Designing a minibinder against the bacterial tryptophan synthase alpha chain

The target was the bacterial tryptophan synthase alpha chain: MPQASRISAVFAALKSQNRMAFMPFIAAGDPDLPFTCRLLRQLSASGADLIEVGFPYSDPIADGPVIQASYTRALAKHVKLSGIFSAVASVSGEISAPLVGMVSYAIIFRHGIDAFVQEAKSAGFSGLIVPDLPGDEASSFATLMAAQQLDLIQLVAPTTPPDRAARILQQATGFVYCIAVAGTTGVRKELAPQLAEMLKSLRTQTELPLAVGFGISAADQIDHLRGMSDGVIVGSAIVKLLEPLAGNPAKADEVLQQIGEFAKSLATAAHRS

The starting minibinder was: MKLTIRELLELMNKLYDKYGLDPIDVDEDFDDDDEEDRRTKRIYRKFERRYREMLEEDDVWDVIKALRER

A model of the two together, with the target as the first chain:
Amino acid sequence: MPQASRISAVFAALKSQNRMAFMPFIAAGDPDLPFTCRLLRQLSASGADLIEVGFPYSDPIADGPVIQASYTRALAKHVKLSGIFSAVASVSGEISAPLVGMVSYAIIFRHGIDAFVQEAKSAGFSGLIVPDLPGDEASSFATLMAAQQLDLIQLVAPTTPPDRAARILQQATGFVYCIAVAGTTGVRKELAPQLAEMLKSLRTQTELPLAVGFGISAADQIDHLRGMSDGVIVGSAIVKLLEPLAGNPAKADEVLQQIGEFAKSLATAAHRS
Amino acid sequence: MKLTIRELLELMNKLYDKYGLDPIDVDEDFDDDDEEDRRTKRIYRKFERRYREMLEEDDVWDVIKALRER
């Protein structure tokens, strides 16, 4: 039997308890790498089942304005790739939540594809999300990731053509990142029928866990996903809570506590049977 | 002249080799007060725009657009 990934094991355990996974996102280096380490510890302690770590990039083509601002803050402090790997390595053995890196293929290619994957494994990442992985690069990159026992997480949007979605599912490992589009989340507290239809369709095509990423700002929005997805990914709402730290390092403890309480409320909601 | 995304990334790497650029903080390595650095930075930005344009024609673009909204 091939060795099960940490990511797959987490989803299997949650499924046996009739619970959804909670996966917060943070940007590495916002406001700095020492605080990133504190965040990772806090989010795991608050009940995060996995944690997505974004790698800042000077051209953030796959990110909205809140995450772009977070990357800009990290780059203003001159965060380096080697620093991110070192910071993650310093805490990854202390936390139970698997870490999933969200990273541009441009960064991976520039660093060296083999070197990046080896260093991500060594730092303690369990998987990578590479949203701009070109079609012509996908098979060779997936082979390299599998050789390092890292999950390459695939993404699907409601606009993804069905034949492409089927091909994506054939190559997917770990879980499938199901992206909610604008107007299905936000402040309206409603899920669009388009998201519900996508999840129903994907469920008939794969046994992989389905995790939904959308603009969750409150715990009750997670309740609307119960029975439809295996997990929830929360990004900009958590990242937005870091904004008061810009120029105000004295607020670090207060902001960390606020993030911890917010994350705990979301984890509690995701874990309800 | 069909430049692939891999070929574009390879061209960008050759430019990076000359400057020793960090994969995530490219701008730190350019001195904006230096004429040669300003010209090189403009060439790099043209490559970045071309990369985005090529991704817009790739199957992954639906995912990239959707992620901007999370």
């Amino acid at each position: 039997m091939p060795q099960a990934s940490r990511i797959s094991a987490v989803f299997a355990a949650l499924k046996s308890q009739n619970r959804m996974a909670f996966m917060p996102f943070i940007a590495a280096g916002d406001p700095d790498l020492p605080f990133t380490c504190r965040l990772l510890r806090q989010l795991s302690a608050s009940g995060a089942d996995l944690i997505e770590v974004g790698f800042p990039y000077s051209d953030p083509i796959a990110d909205g304005p809140v995450i772009q601002a977070s990357y800009t803050r990290a780059l203003a402090k001159h965060v380096k790739l080697s620093g991110i790997f070192s910071a993650v390595a310093s805490v990854s053995g202390e936390i139970s939540a698997p870490l999933v890196g969200m990273v541009s293929y441009a960064i991976i290619f520039r660093h060296g594809i083999d070197a990046f994957v080896q260093e991500a494994k060594s730092a303690g990442f369990s998987g990578l999300i590479v949203p701009d992985l070109p079609g012509d690069e996908a098979s060779s990159f997936a082979t390299l990731m599998a050789a390092q026992q890292l999950d390459l997480i695939q993404l699907v949007a409601p606009t993804t053509p069905p034949d492409r979605a089927a091909r994506i599912l054939q190559q997917a490992t770990g879980f499938v990142y199901c992206i909610a589009v604008a107007g299905t989340t936000g402040v309206r507290k409603e899920l669009a029928p388009q998201l519900a239809e996508m999840l129903k369709s994907l469920r008939t095509q794969t046994e992989l866990p389905l995790a939904v990423g959308f603009g969750i700002s409150a715990a009750d929005q997670i309740d609307h996903l119960r029975g439809m997805s295996d997990g929830v990914i929360v990004g900009s709402a958590i990242v937005k809570l870091l904004e008061p730290l810009a120029g105000n390092p004295a607020k670090a403890d207060e902001v960390l506590q606020q993030i911890g309480e917010f994350a705990k409320s979301l984890a509690t909601a995701a874990h309800r049977s | 002249m069909k430049l692939t995304i891999r070929e574009l990334l390879e061209l960008m790497n050759k430019l990076y080799d000359k400057y020793g650029l960090d994969p995530i903080d490219v701008d730190e390595d350019f001195d904006d007060d230096d004429e040669e650095d300003r010209r090189t930075k403009r060439i790099y930005r043209k490559f970045e725009r071309r990369y985005r344009e090529m991704l817009e024609e790739d199957d992954v673009w639906d995912v990239i657009k959707a992620l901007r909204e999370r």

Every effect reported here rests on a computed assessment of a predicted interface, so neither structures nor outcomes were measured.

The first variant combined D22A, E28W, L67F and E69K, and the modelled interface deteriorated relative to the start. The loop edits at 22 and 28 removed contacts with target K80, including a salt bridge, which may explain the decline. Binder F67 met the same largely hydrophobic pocket as leucine had, while position 69 remained peripheral.

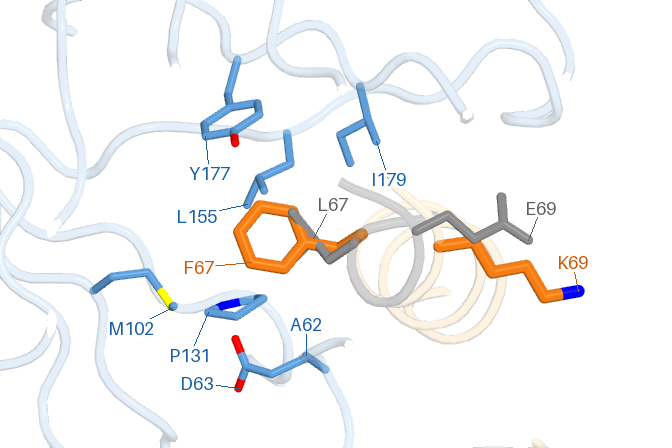
L67F and E69K near target M102, L155, Y177 and I179, with old side chains gray, new ones orange and target residues blue. Throughout, dashed lines are the polar contacts of just the one model drawn; the description keeps to bonds found in a majority of the models.

With I5W, I24E and E28M, the modelled interface deteriorated sharply. Binder I24 had rested against target P56, L81 and I107, whereas glutamate made hydrogen bonds to target S82 and the L81 backbone. A charge probably suited that nonpolar patch poorly. Binder M28 also lost the salt bridge to target K80, while W5 still touched target P134.

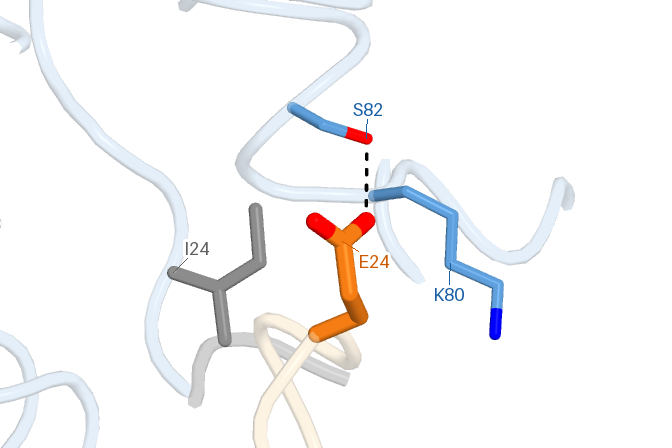
I24E near target K80 and S82, with the old binder overlaid on the new pose.

D25Q, V63L and L67I together made the modelled interface deteriorate. Neutral binder Q25 could not keep the salt bridge to target K80. In the binder's third helix, I67 no longer reached target P131, L63 shifted from target I179 toward V156 and A157, and D62 lost its hydrogen bonds to target T160.

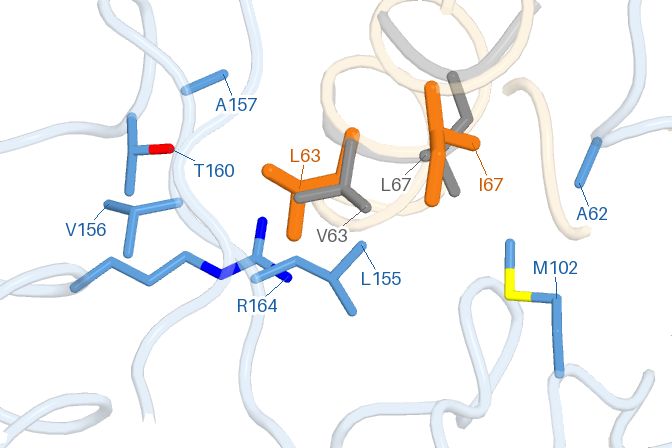
L67I and V63L with target M102, L155, V156, A157 and T160.

The next variant carried I24F, L67R and E69V, and its modelled interface deteriorated. Binder R67 formed salt bridges with target E52 and D63 but left target L155 and I179, suggesting that charge pairing did not repay the lost hydrophobic contact. Binder F24 touched more of the target, though its neighbor P23 lost target L81 and H111. Binder V69 made no lasting contact.

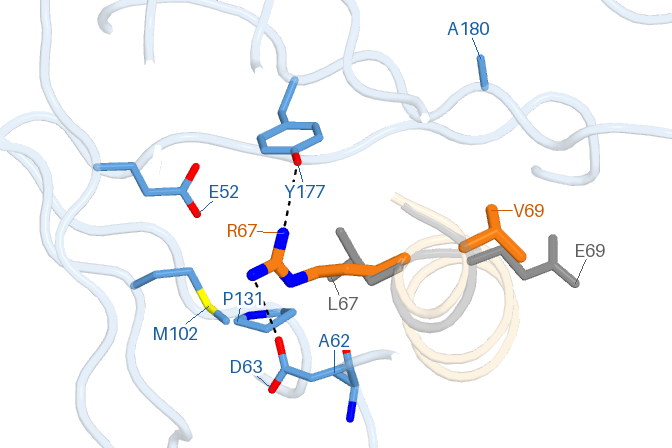
L67R and E69V with target E52, D63, M102 and Y177.

P23D, E48L, Y51L and E69R left the modelled interface essentially unchanged, and the start remained the best design so far. Binder D23 gained a salt bridge to target R110 and a hydrogen bond to target H111, while L48 removed a negative charge beside target D59. These gains may have been offset by binder L51 losing target A106 and D132.

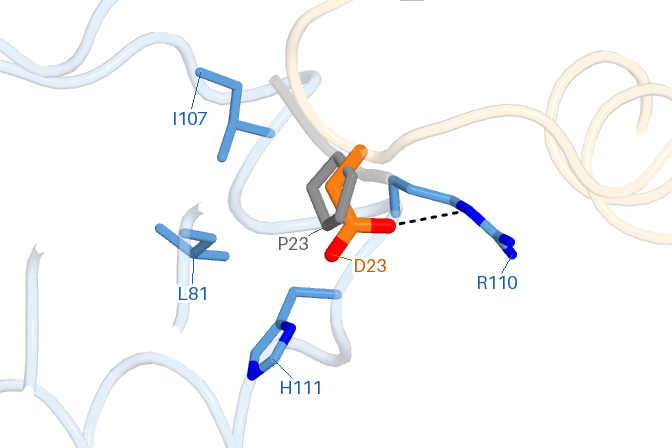
P23D with target L81, I107, R110 and H111.

With P23E, D25V and V26S, the modelled interface improved. Binder E23 kept proline's contact with target L81, lay against target R110 and hydrogen bonded to target H111. Binder V25 gave up the salt bridge to target K80 but made a backbone hydrogen bond to target S58, and S26 met target L75. Binder D17 and L21 also engaged target R110, so the loop may have settled more favorably as a whole. All three edits were carried forward.

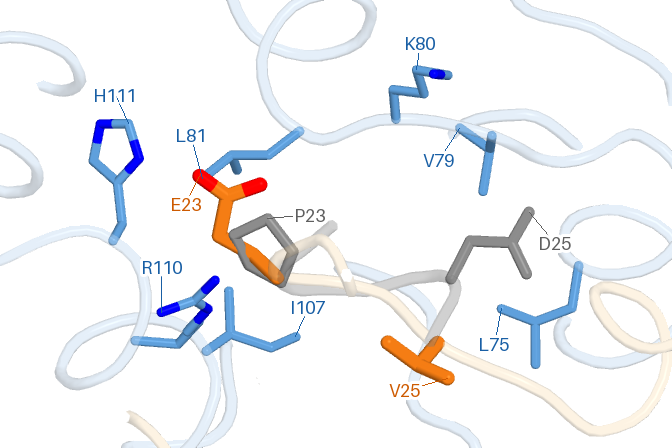
P23E and D25V with target L75, K80, L81, R110 and H111.

When L9K, E48M and R68I were added to this new best design so far, the modelled interface deteriorated. Binder R68 had hydrogen bonded to the target backbone at I61 and G64, whereas isoleucine only touched target I61. Binder M48 lost a hydrogen bond to target S58, R52 lost its salt bridge to target D59, and K9 lost target Y105. Poorer polar pairing along the target loop was a plausible cause.

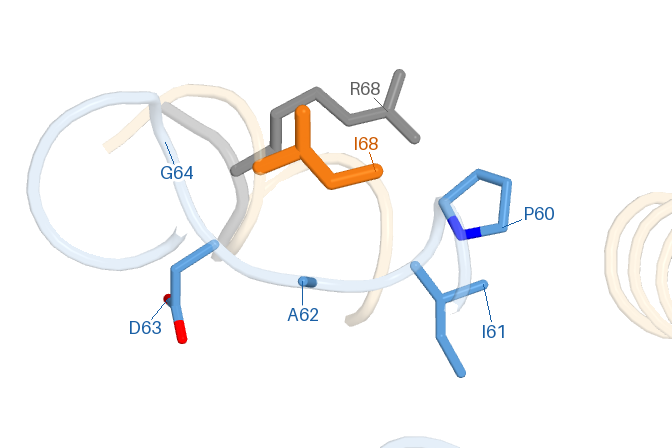
R68I with target I61, A62, D63 and G64.

A variant with E23Y, E28D, E48F and V63T saw the modelled interface deteriorate. The aromatic residues at binder positions 23 and 48 stayed in contact but lost the hydrogen bonds to target H111 and S58, respectively. The shorter binder D28 no longer reached target A76, and T63 brought a hydroxyl beside target L155 and I179, possibly an unfavorable setting.

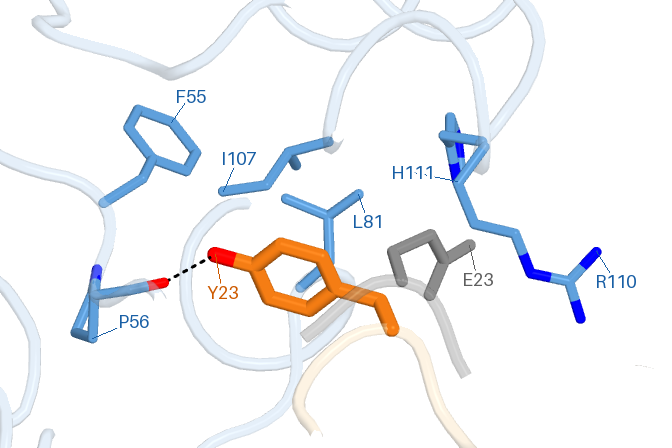
E23Y with target L81, I107, R110 and H111.

L9Y, E23Y and R70E produced a large deterioration in the modelled interface. Binder R70 had formed salt bridges with target E52 and D63, and reversing its charge removed them, although the hydrogen bond to target Y177 survived. Binder Y23 again lacked the bond to target H111, while Y9 kept leucine's partners. The lost polar contacts offered the likelier explanation.

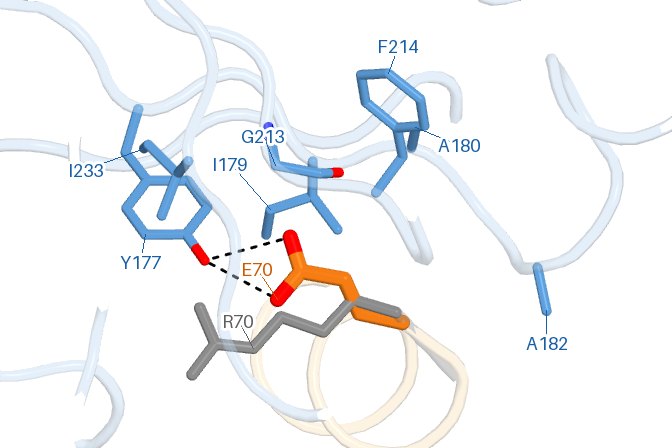
R70E with target Y177, I179, G213 and F214.

After L9R, E10Q and V60A, the modelled interface stayed about the same, and the edits were not kept. Binder R9 lost target Y105 but retained target A106 and F109, perhaps through arginine's long aliphatic stem. Binder Q10 still lay against target F109, and position 60 made only glancing contact either way.

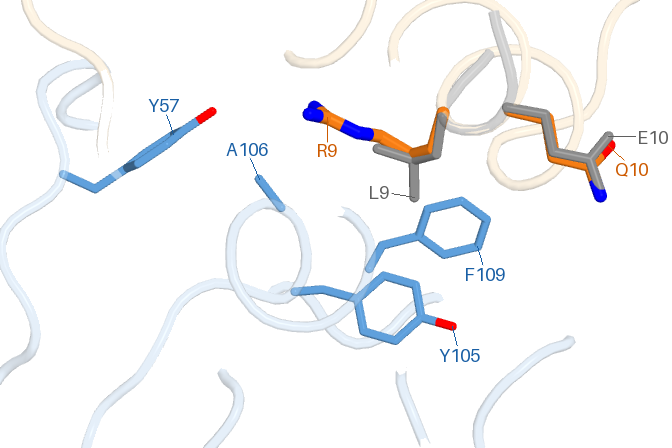
L9R and E10Q with target Y105, A106 and F109.

The next variant carried I24L, E28S, Y44W and D59E, and its modelled interface improved. Binder E59 kept its backbone hydrogen bond to target R164 and added salt bridges with target R164 and R167, presumably helped by glutamate's extra reach. Binder L24 added target V79 and K80 to its contacts, S28 hydrogen bonded to the backbone of target L75, and W44 leaned on target S58 in place of a hydrogen bond. No edit could be credited alone, and all four entered the best design so far.

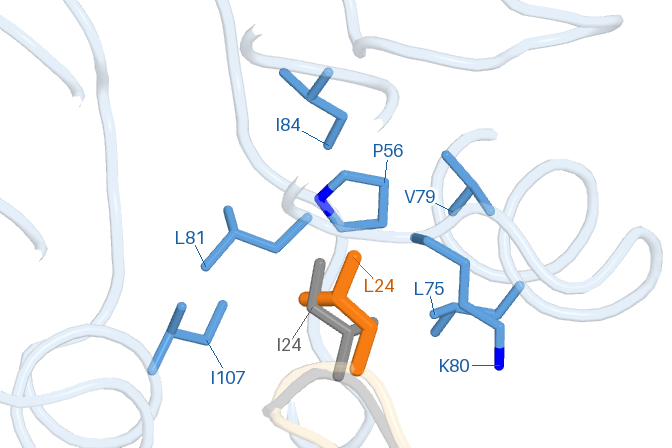
I24L with target V79, K80, L81 and I107.

With S28P, L55P and E59A, the modelled interface deteriorated severely. The binder could not be placed reliably, so its new contacts were unknown. Alanine could not have kept the salt bridges to target R164 and R167, and proline at 55 may have disrupted the binder's second helix where leucine had touched target D132.

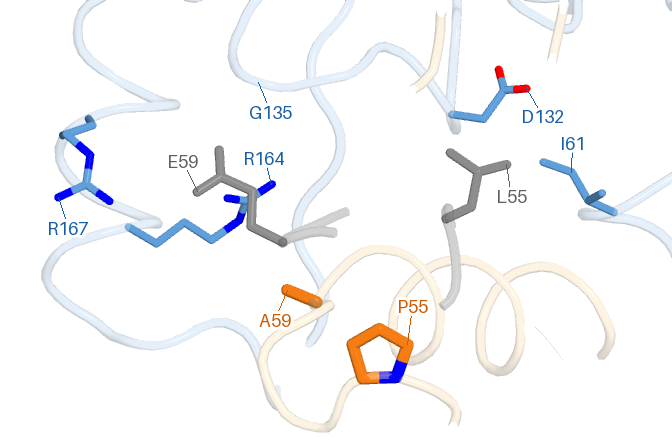
E59A and L55P with target D132, G135, R164 and R167.

S28L, R52H, E59I and R68L made the modelled interface deteriorate greatly. Binder H52 lost the salt bridge to target D59, and binder I59 lost those to target R164 and R167. The leucines at 28 and 68 lost hydrogen bonds to the target backbone at L75 and I61. Nonpolar contact apparently could not replace these interactions.

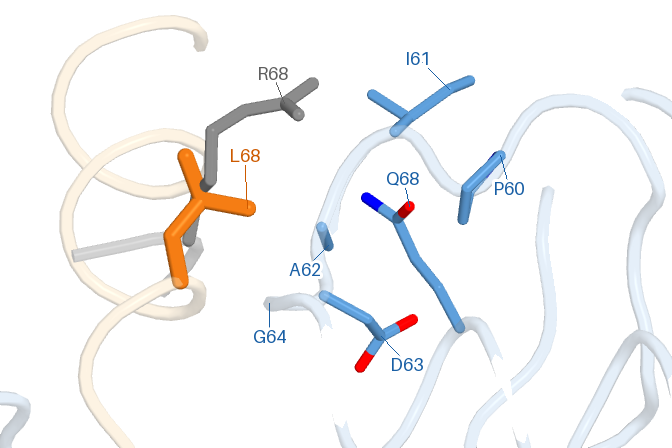
R68L with target I61, A62, D63 and G64.

L24W, D62F, A66F and L67W introduced four aromatic residues, and the modelled interface deteriorated sharply. Binder W24 spread over the patch around target L81, and F62 met target P161. Binder F66 left target I179, while W67 lost target P131 but gained hydrogen bonds to target A62 and D63. Contacts remained plentiful and did not readily explain the result, though crowding was possible.

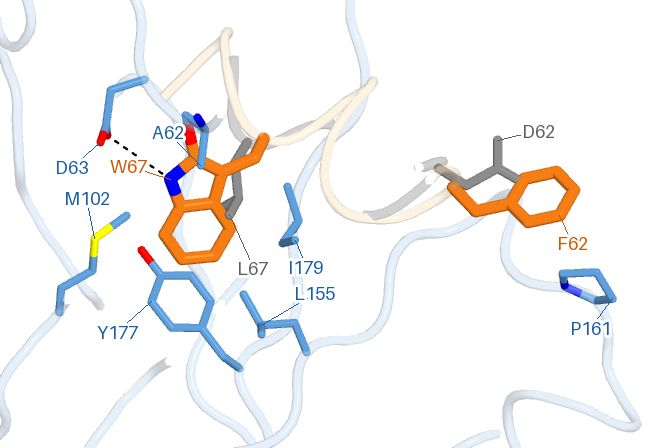
L67W and D62F with target D63, M102, L155, P161 and Y177.

Under L24R, E48L and L67M, the modelled interface deteriorated. Binder R24 hydrogen bonded to the backbone of target P56 but lost target V79 and I107. Binder L48 shed both the like charge beside target D59 and the hydrogen bond to target S58, and M67 lost target P131. A poorer fit at the two hydrophobic sites may have been responsible.

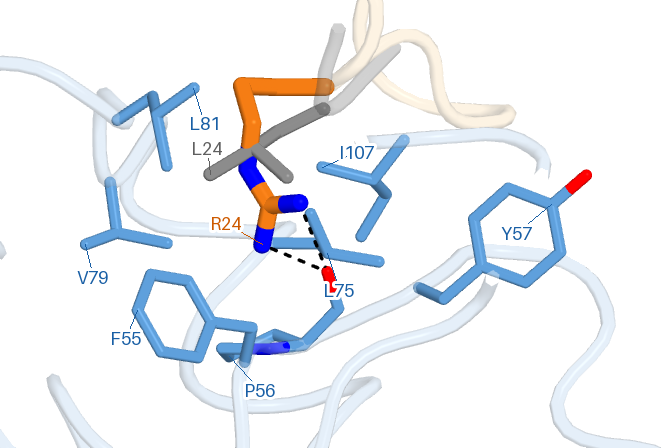
L24R with target P56, L75, V79, L81 and I107.

L9I, D17A and R52K led to a large deterioration of the modelled interface. Binder I9 kept target F109 but lost target Y105 and A106. Binder A17 lost the salt bridge to target R110, and K52, although still positive, lost the one to target D59. Side chain shape and reach seemed to matter beyond chemical class.

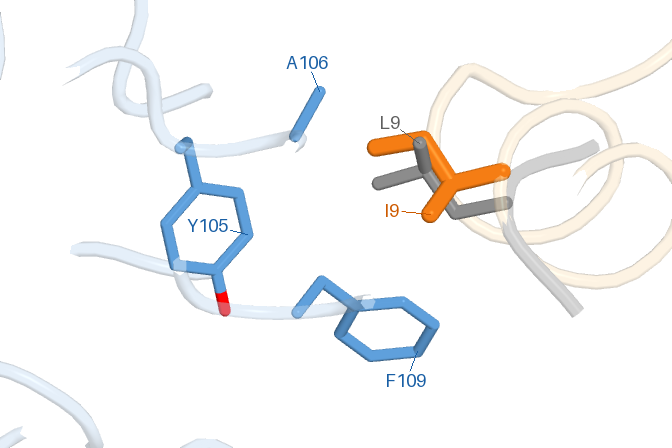
L9I with target Y105, A106 and F109.

The best design overall carried P23E, I24L, D25V, V26S, E28S, Y44W and D59E. Its modelled interface was confidently predicted and greatly improved over the start, and its sequence was: MKLTIRELLELMNKLYDKYGLDELVSDSDFDDDDEEDRRTKRIWRKFERRYREMLEEDEVWDVIKALRER

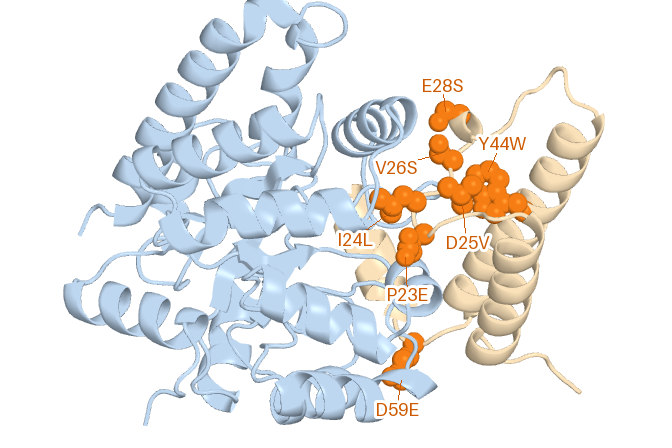
The whole final complex, with the target pale blue, the binder pale orange and side chains that differ from the start as orange spheres.

For this target, the predictions favored medium-sized aliphatic anchors supported by well-placed polar groups. Binder L67 occupied the pocket of target M102, P131, L155, Y177 and I179, with binder V63 and A66 alongside. Binder L24 covered target L81 and I107. Binder L9 lay against target A106 and F109, although arginine was tolerated there.

Around these anchors, the predictions favored acidic residues at binder positions 17, 23 and 59, facing target R110, H111 and the R164 and R167 pair, respectively. They favored arginines at binder positions 52, 68 and 70, facing target D59, the I61 backbone and Y177. They disfavored variants that replaced binder L67, put a charge or an aromatic ring at 24, placed proline at 55, or removed those polar partners. Because edits always came in groups, each preference for a single position remained an inference.